Engineer: The target is an AtuA-like ferredoxin-fold domain-containing protein from Pseudomonadota.

Target sequence: MKLRLSQIAHARSGDKADRADIGLFAWGEAGYAALLEAVTPQRVADHFAHLLGGNEATRVERYPLPNILALKFVLNGALSGGAAHSLRSDNLGKTIAAQLLRMEVELSEDLASKLLDEARRATEAM

Starting antibody Fv, numbered sequentially along each chain: VH: EVQLVESGGGLVQPGGSLRLSCAASGFTFDDYAMHWVRQAPGKGLEWVASIIAVIDYTSYADSVKGRFTISADTSKNTAYLQMNSLRAEDTAVYYCARSPAGSGSSDRSGSYLRFDYWGQGTLVTVSS VL: DIQMTQSPSSLSASVGDRVTITCRASQSISKYLAWYQQKPGKAPKLLIYSASSLQSGVPSRFSGSRSGTDFTLTISSLQPEDFATYYCQQLLSTSFTFGQGTKVEIK

A model of the two together, with the target as the first chain:
């Protein structure tokens, strides 16, 4: 079953204009474990290949932050690609985080149902 | 050769403070998270705190939150544990350990979460 | 917090024996489990990570497996240097919880 990350997670970008980083946050431990498995540096590099000027996994650093159920991504080369000027002129926080959340991941039907329910419970409690 | 050397342990009274150091060598310090793990005499292992210095990320066990502070000085390749308001149950050998912090290269193997090198430990005794 | 229940707490074995140690998580931790060996007066040493991946420099007689929330460390033919205490650790959640340990002794 294909889900968009926006259905099971939330994201924000860093404040600093001189690097592109994204926090991807799960709503609970099950979601965090699924994101850790599915949202690899290679997947992120492929997703942002146009911005990075290539799709080598080494262009993407990933830092698991289990205390806050998050993965932090640092995109190397985001300021040197064909779209680098528009990233500098845009609010990076609103643009690249939203773009990451459009990524689709393939999950079993049981896991997808569990994560959709987890996200629903978390957002209703807000 | 990878080395982690702890220092700063000793005898302290309850309510006192100590600062532990973990001097690292033989690897790129910024590529690793640093951890403190303690072992009370004759007991098992208990995780205490972690730091990923390059992204200013820290985390703590509930038993030490508000009393202990982990920090690092990347120019000295050294992690620290400031221990305040010490209690008898904090008596233990304190180990520092490292784990790959993140890097696309490290994560390509399918897992990077592992404490792959440990120091020899420093003893902290909290007693009147 | 995720609890790690390790069994047995101790065992006695002879050189050449097959030894099996089990660790059970109180909830799913996916594959995020490591195994460590600790000898008296020494620091722990990583053996297995991600449930079944052998750390570099660790002998192939050590192996790990997972079935749901049950994890197993196996020593296929026990050697004199393998007499130690073994710990599992979950690495999914912030508590990074260790099992209580299993002491492997000479029979």
């Amino acid at each position: 079953m294909k889900l968009r990350l926006s259905q099971i997670a939330h994201a924000r970008s860093g404040d600093k204009a001189d690097r592109a980083d994204i926090g991807l946050f799960a709503w609970g431990e099950a979601g965090y474990a699924a994101l850790l498995e599915a949202v690899t540096p290679q997947r992120v590099a492929d997703h942002f290949a146009h911005l990075l000027g290539g799709n080598e996994a080494t262009r993407v650093e990933r830092y698991p932050l289990p205390n806050i159920l998050a993965l932090k991504f640092v995109l190397n080369g985001a300021l040197s690609g064909g779209a680098a000027h528009s990233l500098r002129s845009d609010n990076l926080g609103k643009t690249i985080a939203a773009q990451l959340l459009r990524m689709e991941v393939e999950l079993s039907e049981d896991l997808a149902s569990k994560l959709l329910d987890e996200a629903r419970r978390a957002t209703e409690a807000m | 050769e990878v080395q982690l050397v702890e220092s700063g342990g000793g005898l302290v009274q309850p309510g006192g403070s100590l600062r532990l150091s973990c001097a690292a060598s033989g690897f790129t310090f910024d590529d690793y998270a640093m951890h403190w793990v303690r072992q009370a005499p004759g007991k098992g292992l208990e995780w205490v705190a972690s730091i990923i210095a390059v992204i200013d990320y820290t985390s703590y066990a509930d038993s030490v939150k508000g009393r202990f502070t982990i920090s690092a000085d990347t120019s000295k390749n050294t992690a620290y544990l400031q221990m305040n308001s010490l209690r008898a149950e904090d008596t233990a050998v304190y180990y520092c350990a490292r784990s790959p912090a993140g890097s696309g290269s490290s994560d390509r193997s399918g897992s990077y979460l592992r404490f792959d090198y440990w120091g020899q430990g420093t003893l902290v005794t909290v007693s009147s | 917090d995720i609890q790690m229940t390790q069994s047995p707490s101790s065992l006695s074995a002879s050189v050449g024996d097959r030894v099996t140690i089990t660790c059970r998580a109180s909830q799913s931790i996916s594959k995020y489990l490591a195994w460590y060996q600790q000898k008296p007066g020494k620091a722990p040493k990583l053996l297995i990570y991600s449930a079944s991946s052998l750390q570099s420099g660790v002998p192939s007689r050590f192996s790990g497996s997972r079935s749901g929330t049950d994890f197993t460390l196996t020593i296929s033919s026990l050697q004199p240097e393998d007499f130690a205490t073994y710990y599992c650790q979950q690495l999914l959640s912030t508590s990074f919880t260790f099992g209580q340990g299993t002491k492997v002794e000479i029979k």

Analyst: Every structure and binding outcome here is a prediction from a modeled interface, not a measurement.

Engineer: Does heavy-chain S103E improve binding, or is it a liability?

Analyst: It improves predicted binding. In CDR-H3, serine only grazes R62, on a target strand. Glutamate forms a salt bridge with that arginine, pairs with it backbone to backbone, and rests against target P41. A longer, acidic side chain seems to suit this basic spot, even though light-chain K31 loses its salt bridge to target E37. This becomes the working design.

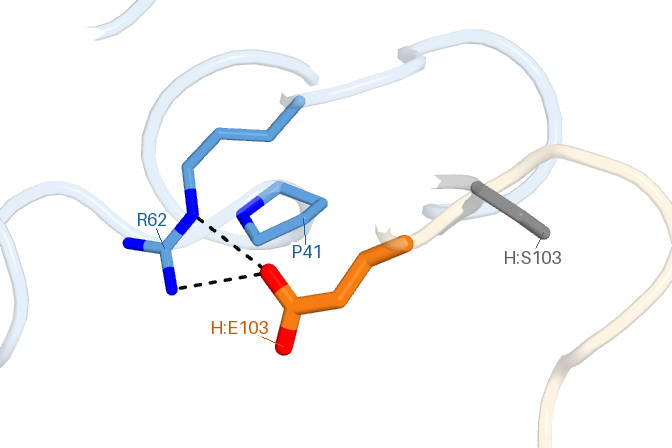
Heavy-chain S103E beside target P41 and R62, with the old side chain gray, the new one orange and target residues blue. Throughout, dashed lines are the polar contacts of just the one model drawn; the discussion ignores those that don't recur across predictions.

Engineer: Does light-chain T94D improve complementarity with the target?

Analyst: No, predicted binding worsens. Both residues at this CDR-L3 position sit against the target loop at P66 and N67. Heavy-chain S105 gains a backbone hydrogen bond with target V60, but heavy-chain Y57 loses its bond to N67. A charge may be poorly accommodated against this uncharged stretch. Threonine stays.

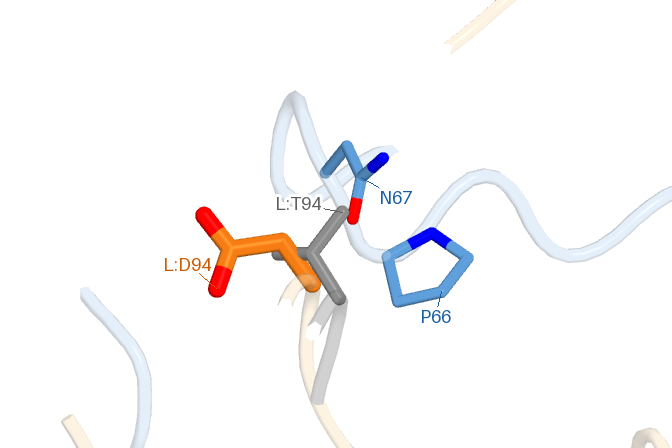
Light-chain T94D with target P66 and N67.

Engineer: Consider heavy-chain R108P. Does it raise, lower, or preserve binding?

Analyst: It preserves it in the model. Neither arginine nor proline at this CDR-H3 position makes lasting contact with the target, which probably explains why so drastic a swap matters so little. The working design keeps arginine.

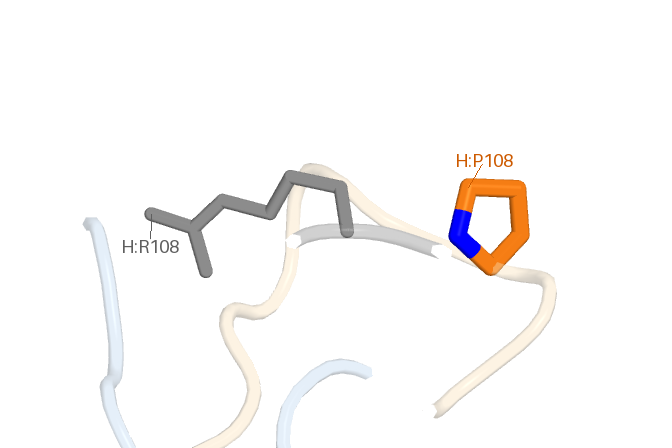
Heavy-chain R108P, with the old binder laid onto the new pose and no target residue close enough to draw.

Engineer: Would you expect light-chain S30I to help this binder engage the target?

Analyst: Yes, it should help. The CDR-L1 serine hydrogen-bonds to E37 on a target helix, whereas isoleucine packs against both A33 and E37. Light-chain Q27 also loses its hydrogen bond to target E29. Covering the small alanine and the carbon stretch of the glutamate is apparently worth more than those polar bonds, which compete with water. The substitution is carried forward.

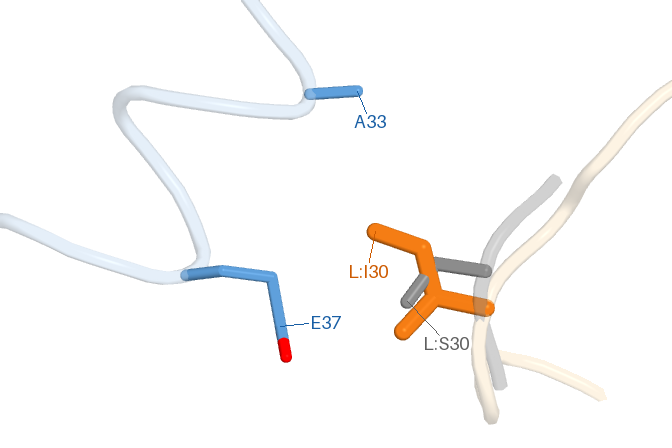
Light-chain S30I with target A33 and E37.

Engineer: Does heavy-chain A101V/G104T/S105D/R108P make the binder stickier?

Analyst: No, it is predicted to be less sticky. Within CDR-H3, valine keeps alanine's contact with target Y63, and threonine settles against target E61, which glycine only brushed. Aspartate leaves serine's light touch on E61 to reach target P41, Q42 and A45 and hydrogen-bond to the V60 backbone. Proline gives up a contact with target T58 that arginine makes in the current working design. The contacts mostly grow, so they don't explain the decline, and no single substitution can be blamed. We keep none of them.

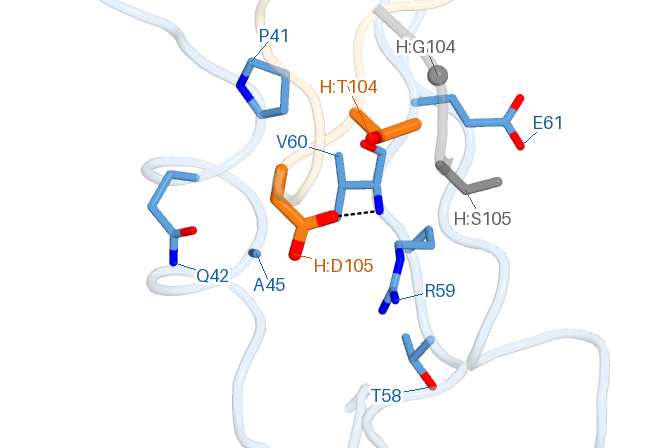
Heavy-chain S105D and G104T, with the old binder laid onto the new pose, near target P41, Q42, A45 and T58 through E61.

Engineer: Is heavy-chain Y57Q/A101T with light-chain Q27M/Y32D an improvement or a liability?

Analyst: A severe predicted liability. The model cannot place this candidate reliably, so I can only describe what is replaced. Heavy-chain Y57, in CDR-H2, lies against target L65 and N67 and bonds to the N67 backbone. Light-chain Y32, in CDR-L1, covers target L36 and bonds to E37. Heavy-chain A101 touches target Y63, while light-chain Q27 hardly reaches target E29. Losing both tyrosines is a plausible cause, and the new aspartate could also repel E37. The working design stands.

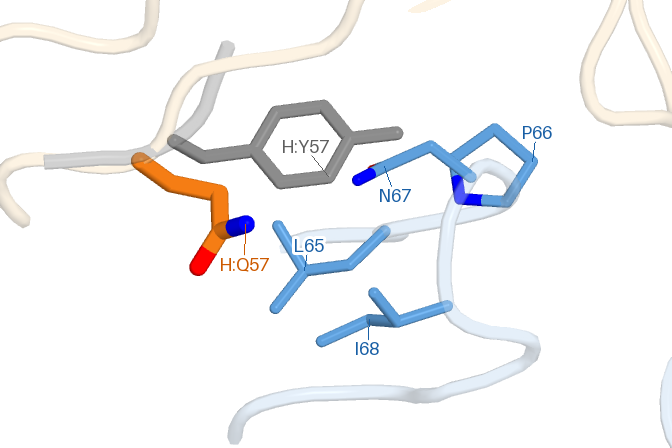
Heavy-chain Y57Q with target L65, P66, N67 and I68.

Engineer: Does heavy-chain Y57M/S105T/Y112H with light-chain Y32N improve complementarity?

Analyst: No, predicted binding worsens sharply, again without a dependable pose. The same tyrosines go, along with heavy-chain Y112, which rests on target P64, and S105, which skims target E61. No acid is introduced this time, so repulsion cannot account for both results. Lost aromatic packing fits both, though neither candidate isolates it. This one is set aside.

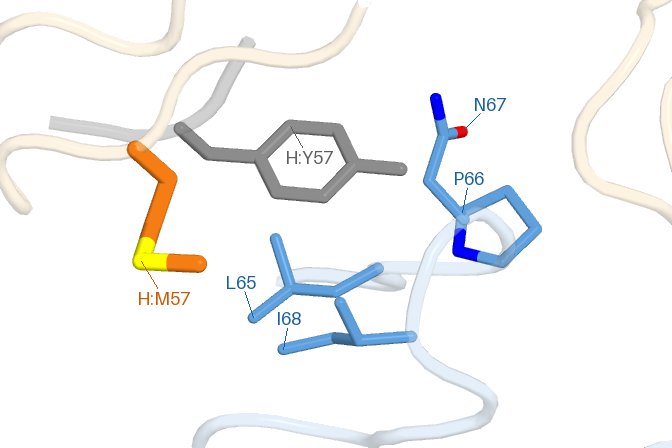
Heavy-chain Y57M with target L65, P66, N67 and I68.

Engineer: Take heavy-chain Y112F alone. Does it raise, lower, or preserve binding?

Analyst: Predicted binding is preserved. Phenylalanine keeps this CDR-H3 ring on target P64 and adds target L36, while heavy-chain I52 gains contact with target Y63. The hydroxyl appears dispensable among these nonpolar neighbors, but removing it brings no clear benefit. The working design retains tyrosine.

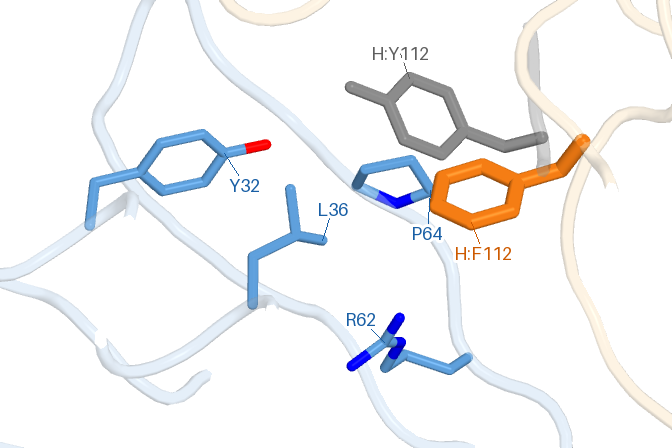
Heavy-chain Y112F with target Y32, L36, R62 and P64.

Engineer: Would you expect heavy-chain E103G to help engagement?

Analyst: No, it should hinder it. Glycine only brushes target E61 and Y63. The salt bridge and backbone bond with R62 vanish, as does the P41 contact, and heavy-chain Y112 comes off target P64. Light-chain Q27 recovers its bond to target E29 and heavy-chain I52 meets Y63, without making up the difference. Since glutamate outperforms both serine and glycine, it probably anchors the loop, and it stays.

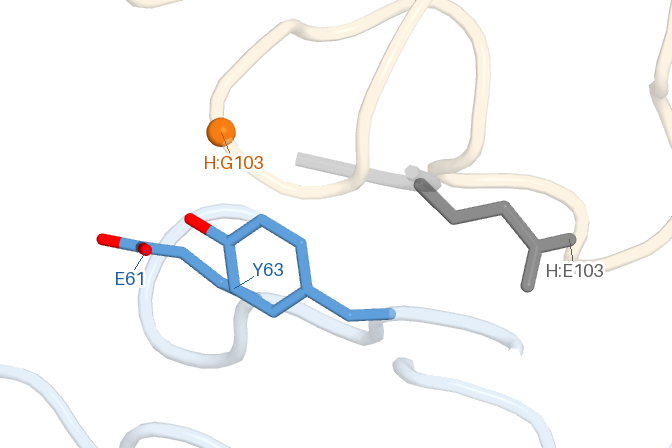
Heavy-chain E103G, with the old binder laid onto the new pose, near target E61 and Y63.

Engineer: Does heavy-chain E103R with light-chain I30V/L92E/T94V make it stickier?

Analyst: No, far less sticky by prediction, and no trustworthy pose emerges. Arginine would put a positive charge opposite target R62. On the light chain, valine shortens the residue covering target A33 and E37, and glutamate replaces the CDR-L3 leucine lying on target Y32 and A33. Valine at 94 lacks the hydroxyl of threonine, which in the working design hydrogen-bonds to the target backbone at P66 and N67. Any of these could contribute, and all are dropped.

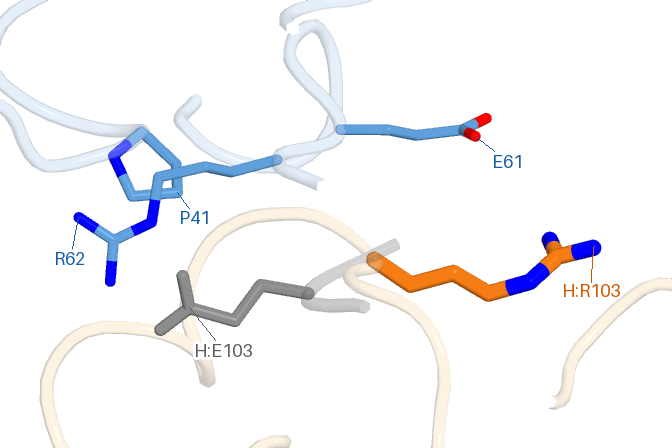
Heavy-chain E103R with target P41, E61 and R62.

Engineer: Does heavy-chain G102F/G104T/S105A/Y112F improve binding, or is it a liability?

Analyst: It improves modeled binding. Glycine 102 merely skims the target strand, whereas phenylalanine lies against E61 and Y63. Threonine 104 also packs against E61, and alanine 105 meets target Q42 where serine brushed E61. The ring at 112 now spans target L36, R62, Y63 and P64. Elsewhere on the heavy chain, L113 reaches P64 and I52 reaches Y63, while E103 leaves P41 and R108 leaves T58.

CDR-H3 seems to cover the strand more fully, but the credit belongs to the set: Y112F alone is neutral, and G104T also appears in a weaker candidate. This is the new working design.

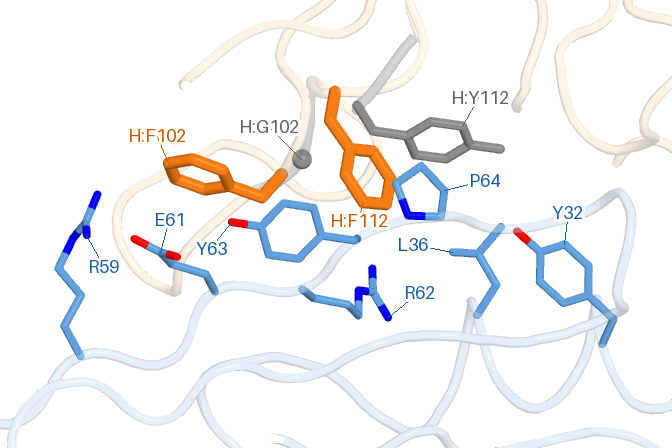
Heavy-chain Y112F and G102F with target Y32, L36, R59 and E61 through P64.

Engineer: Does heavy-chain I52L/Y57K/S59T/F102T improve complementarity?

Analyst: No, predicted binding worsens greatly. In CDR-H2, leucine 52 still meets target Y63 and threonine 59 still meets target N67, but lysine 57 scarcely reaches target L65 and loses tyrosine's hold on N67. Threonine 102 touches target E61 and Y63 with a much smaller side chain. Heavy-chain F112 loses Y63, heavy-chain L113 loses target P64, and light-chain F96 loses target P66. Removing the rings at 57 and 102 may loosen the whole patch, though their shares are unknown. Nothing is carried forward.

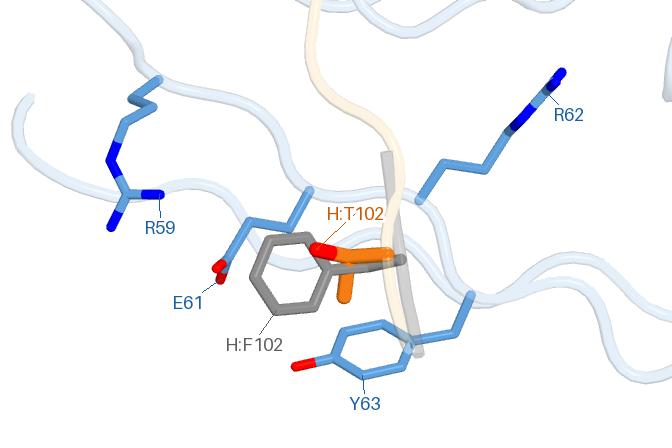
Heavy-chain F102T with target R59, E61, R62 and Y63.

Engineer: Consider heavy-chain F102Y. Does binding rise, fall, or hold?

Analyst: It is predicted to hold. Tyrosine lies against target E61 and Y63 just as phenylalanine does, and its hydroxyl gains no hydrogen bond. The shared ring is probably what counts. Phenylalanine remains.

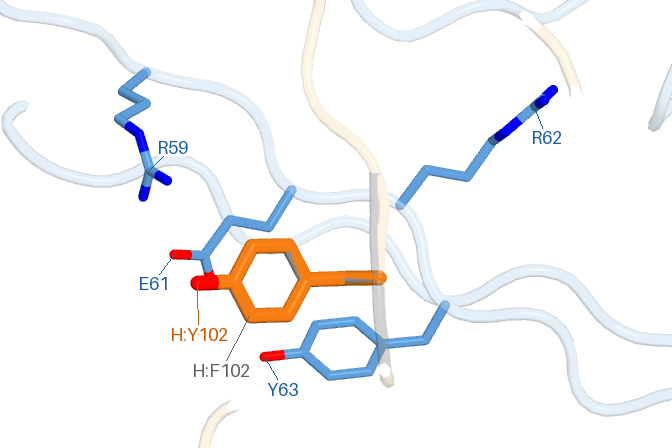
Heavy-chain F102Y with target R59, E61, R62 and Y63.

Engineer: Would you expect heavy-chain F102V to help engagement?

Analyst: No, it should hinder it. Valine still touches target E61 and Y63, but heavy-chain T104 loses E61 and heavy-chain F112 loses R62 and Y63. Light-chain Q27 regains its bond to target E29, yet that falls short. Being hydrophobic seems insufficient here: a broad ring may both cover the strand and support its neighbors. We keep phenylalanine.

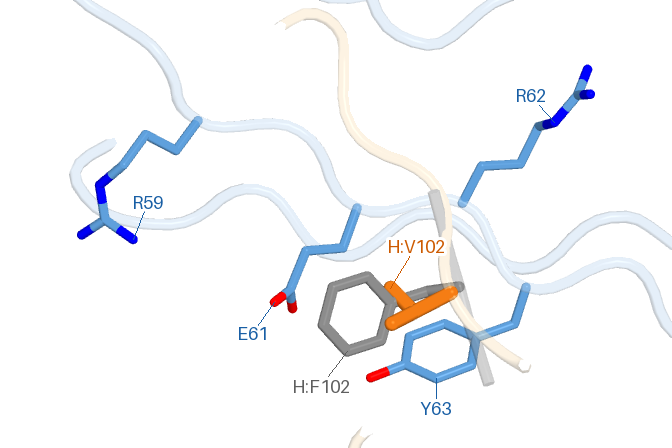
Heavy-chain F102V with target R59, E61, R62 and Y63.

Engineer: Which design comes out best overall?

Analyst: The one with heavy-chain G102F/S103E/G104T/S105A/Y112F and light-chain S30I. It is predicted to bind far better than the start, with a confidently modeled interface.

Its sequence: VH: EVQLVESGGGLVQPGGSLRLSCAASGFTFDDYAMHWVRQAPGKGLEWVASIIAVIDYTSYADSVKGRFTISADTSKNTAYLQMNSLRAEDTAVYYCARSPAFETASDRSGSFLRFDYWGQGTLVTVSS VL: DIQMTQSPSSLSASVGDRVTITCRASQSIIKYLAWYQQKPGKAPKLLIYSASSLQSGVPSRFSGSRSGTDFTLTISSLQPEDFATYYCQQLLSTSFTFGQGTKVEIK

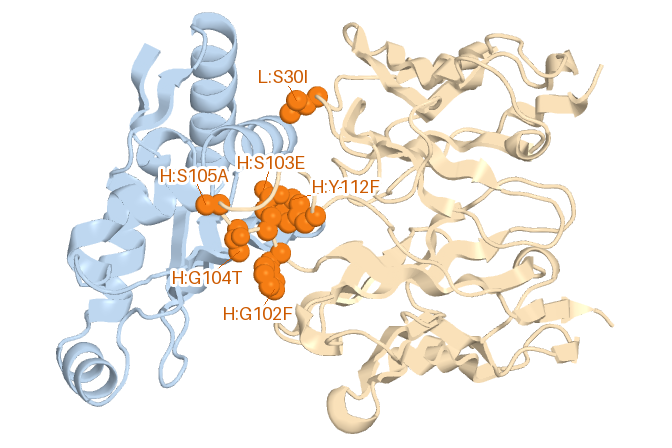
The whole final complex, with the target pale blue, the binder pale orange and side chains that differ from the start as orange spheres.

Engineer: What does this target want from a binder?

Analyst: The predictions favor broad coverage of the target strand from E61 to L65. On the heavy chain, that means glutamate at 103 to pair with R62, an aromatic ring at 102 over E61 and Y63, and phenylalanine or tyrosine at 112 against P64. Along the target helix, they favor isoleucine over serine at light-chain 30, and at the P66–N67 loop, threonine over aspartate at light-chain 94.

Heavy-chain Y57 and light-chain Y32 and L92 look worth keeping, although that evidence comes only from combined substitutions. Avoid shrinking heavy-chain 102, removing the acid at heavy-chain 103, or stripping several tyrosines at once. Extra contacts alone do not guarantee better predicted binding.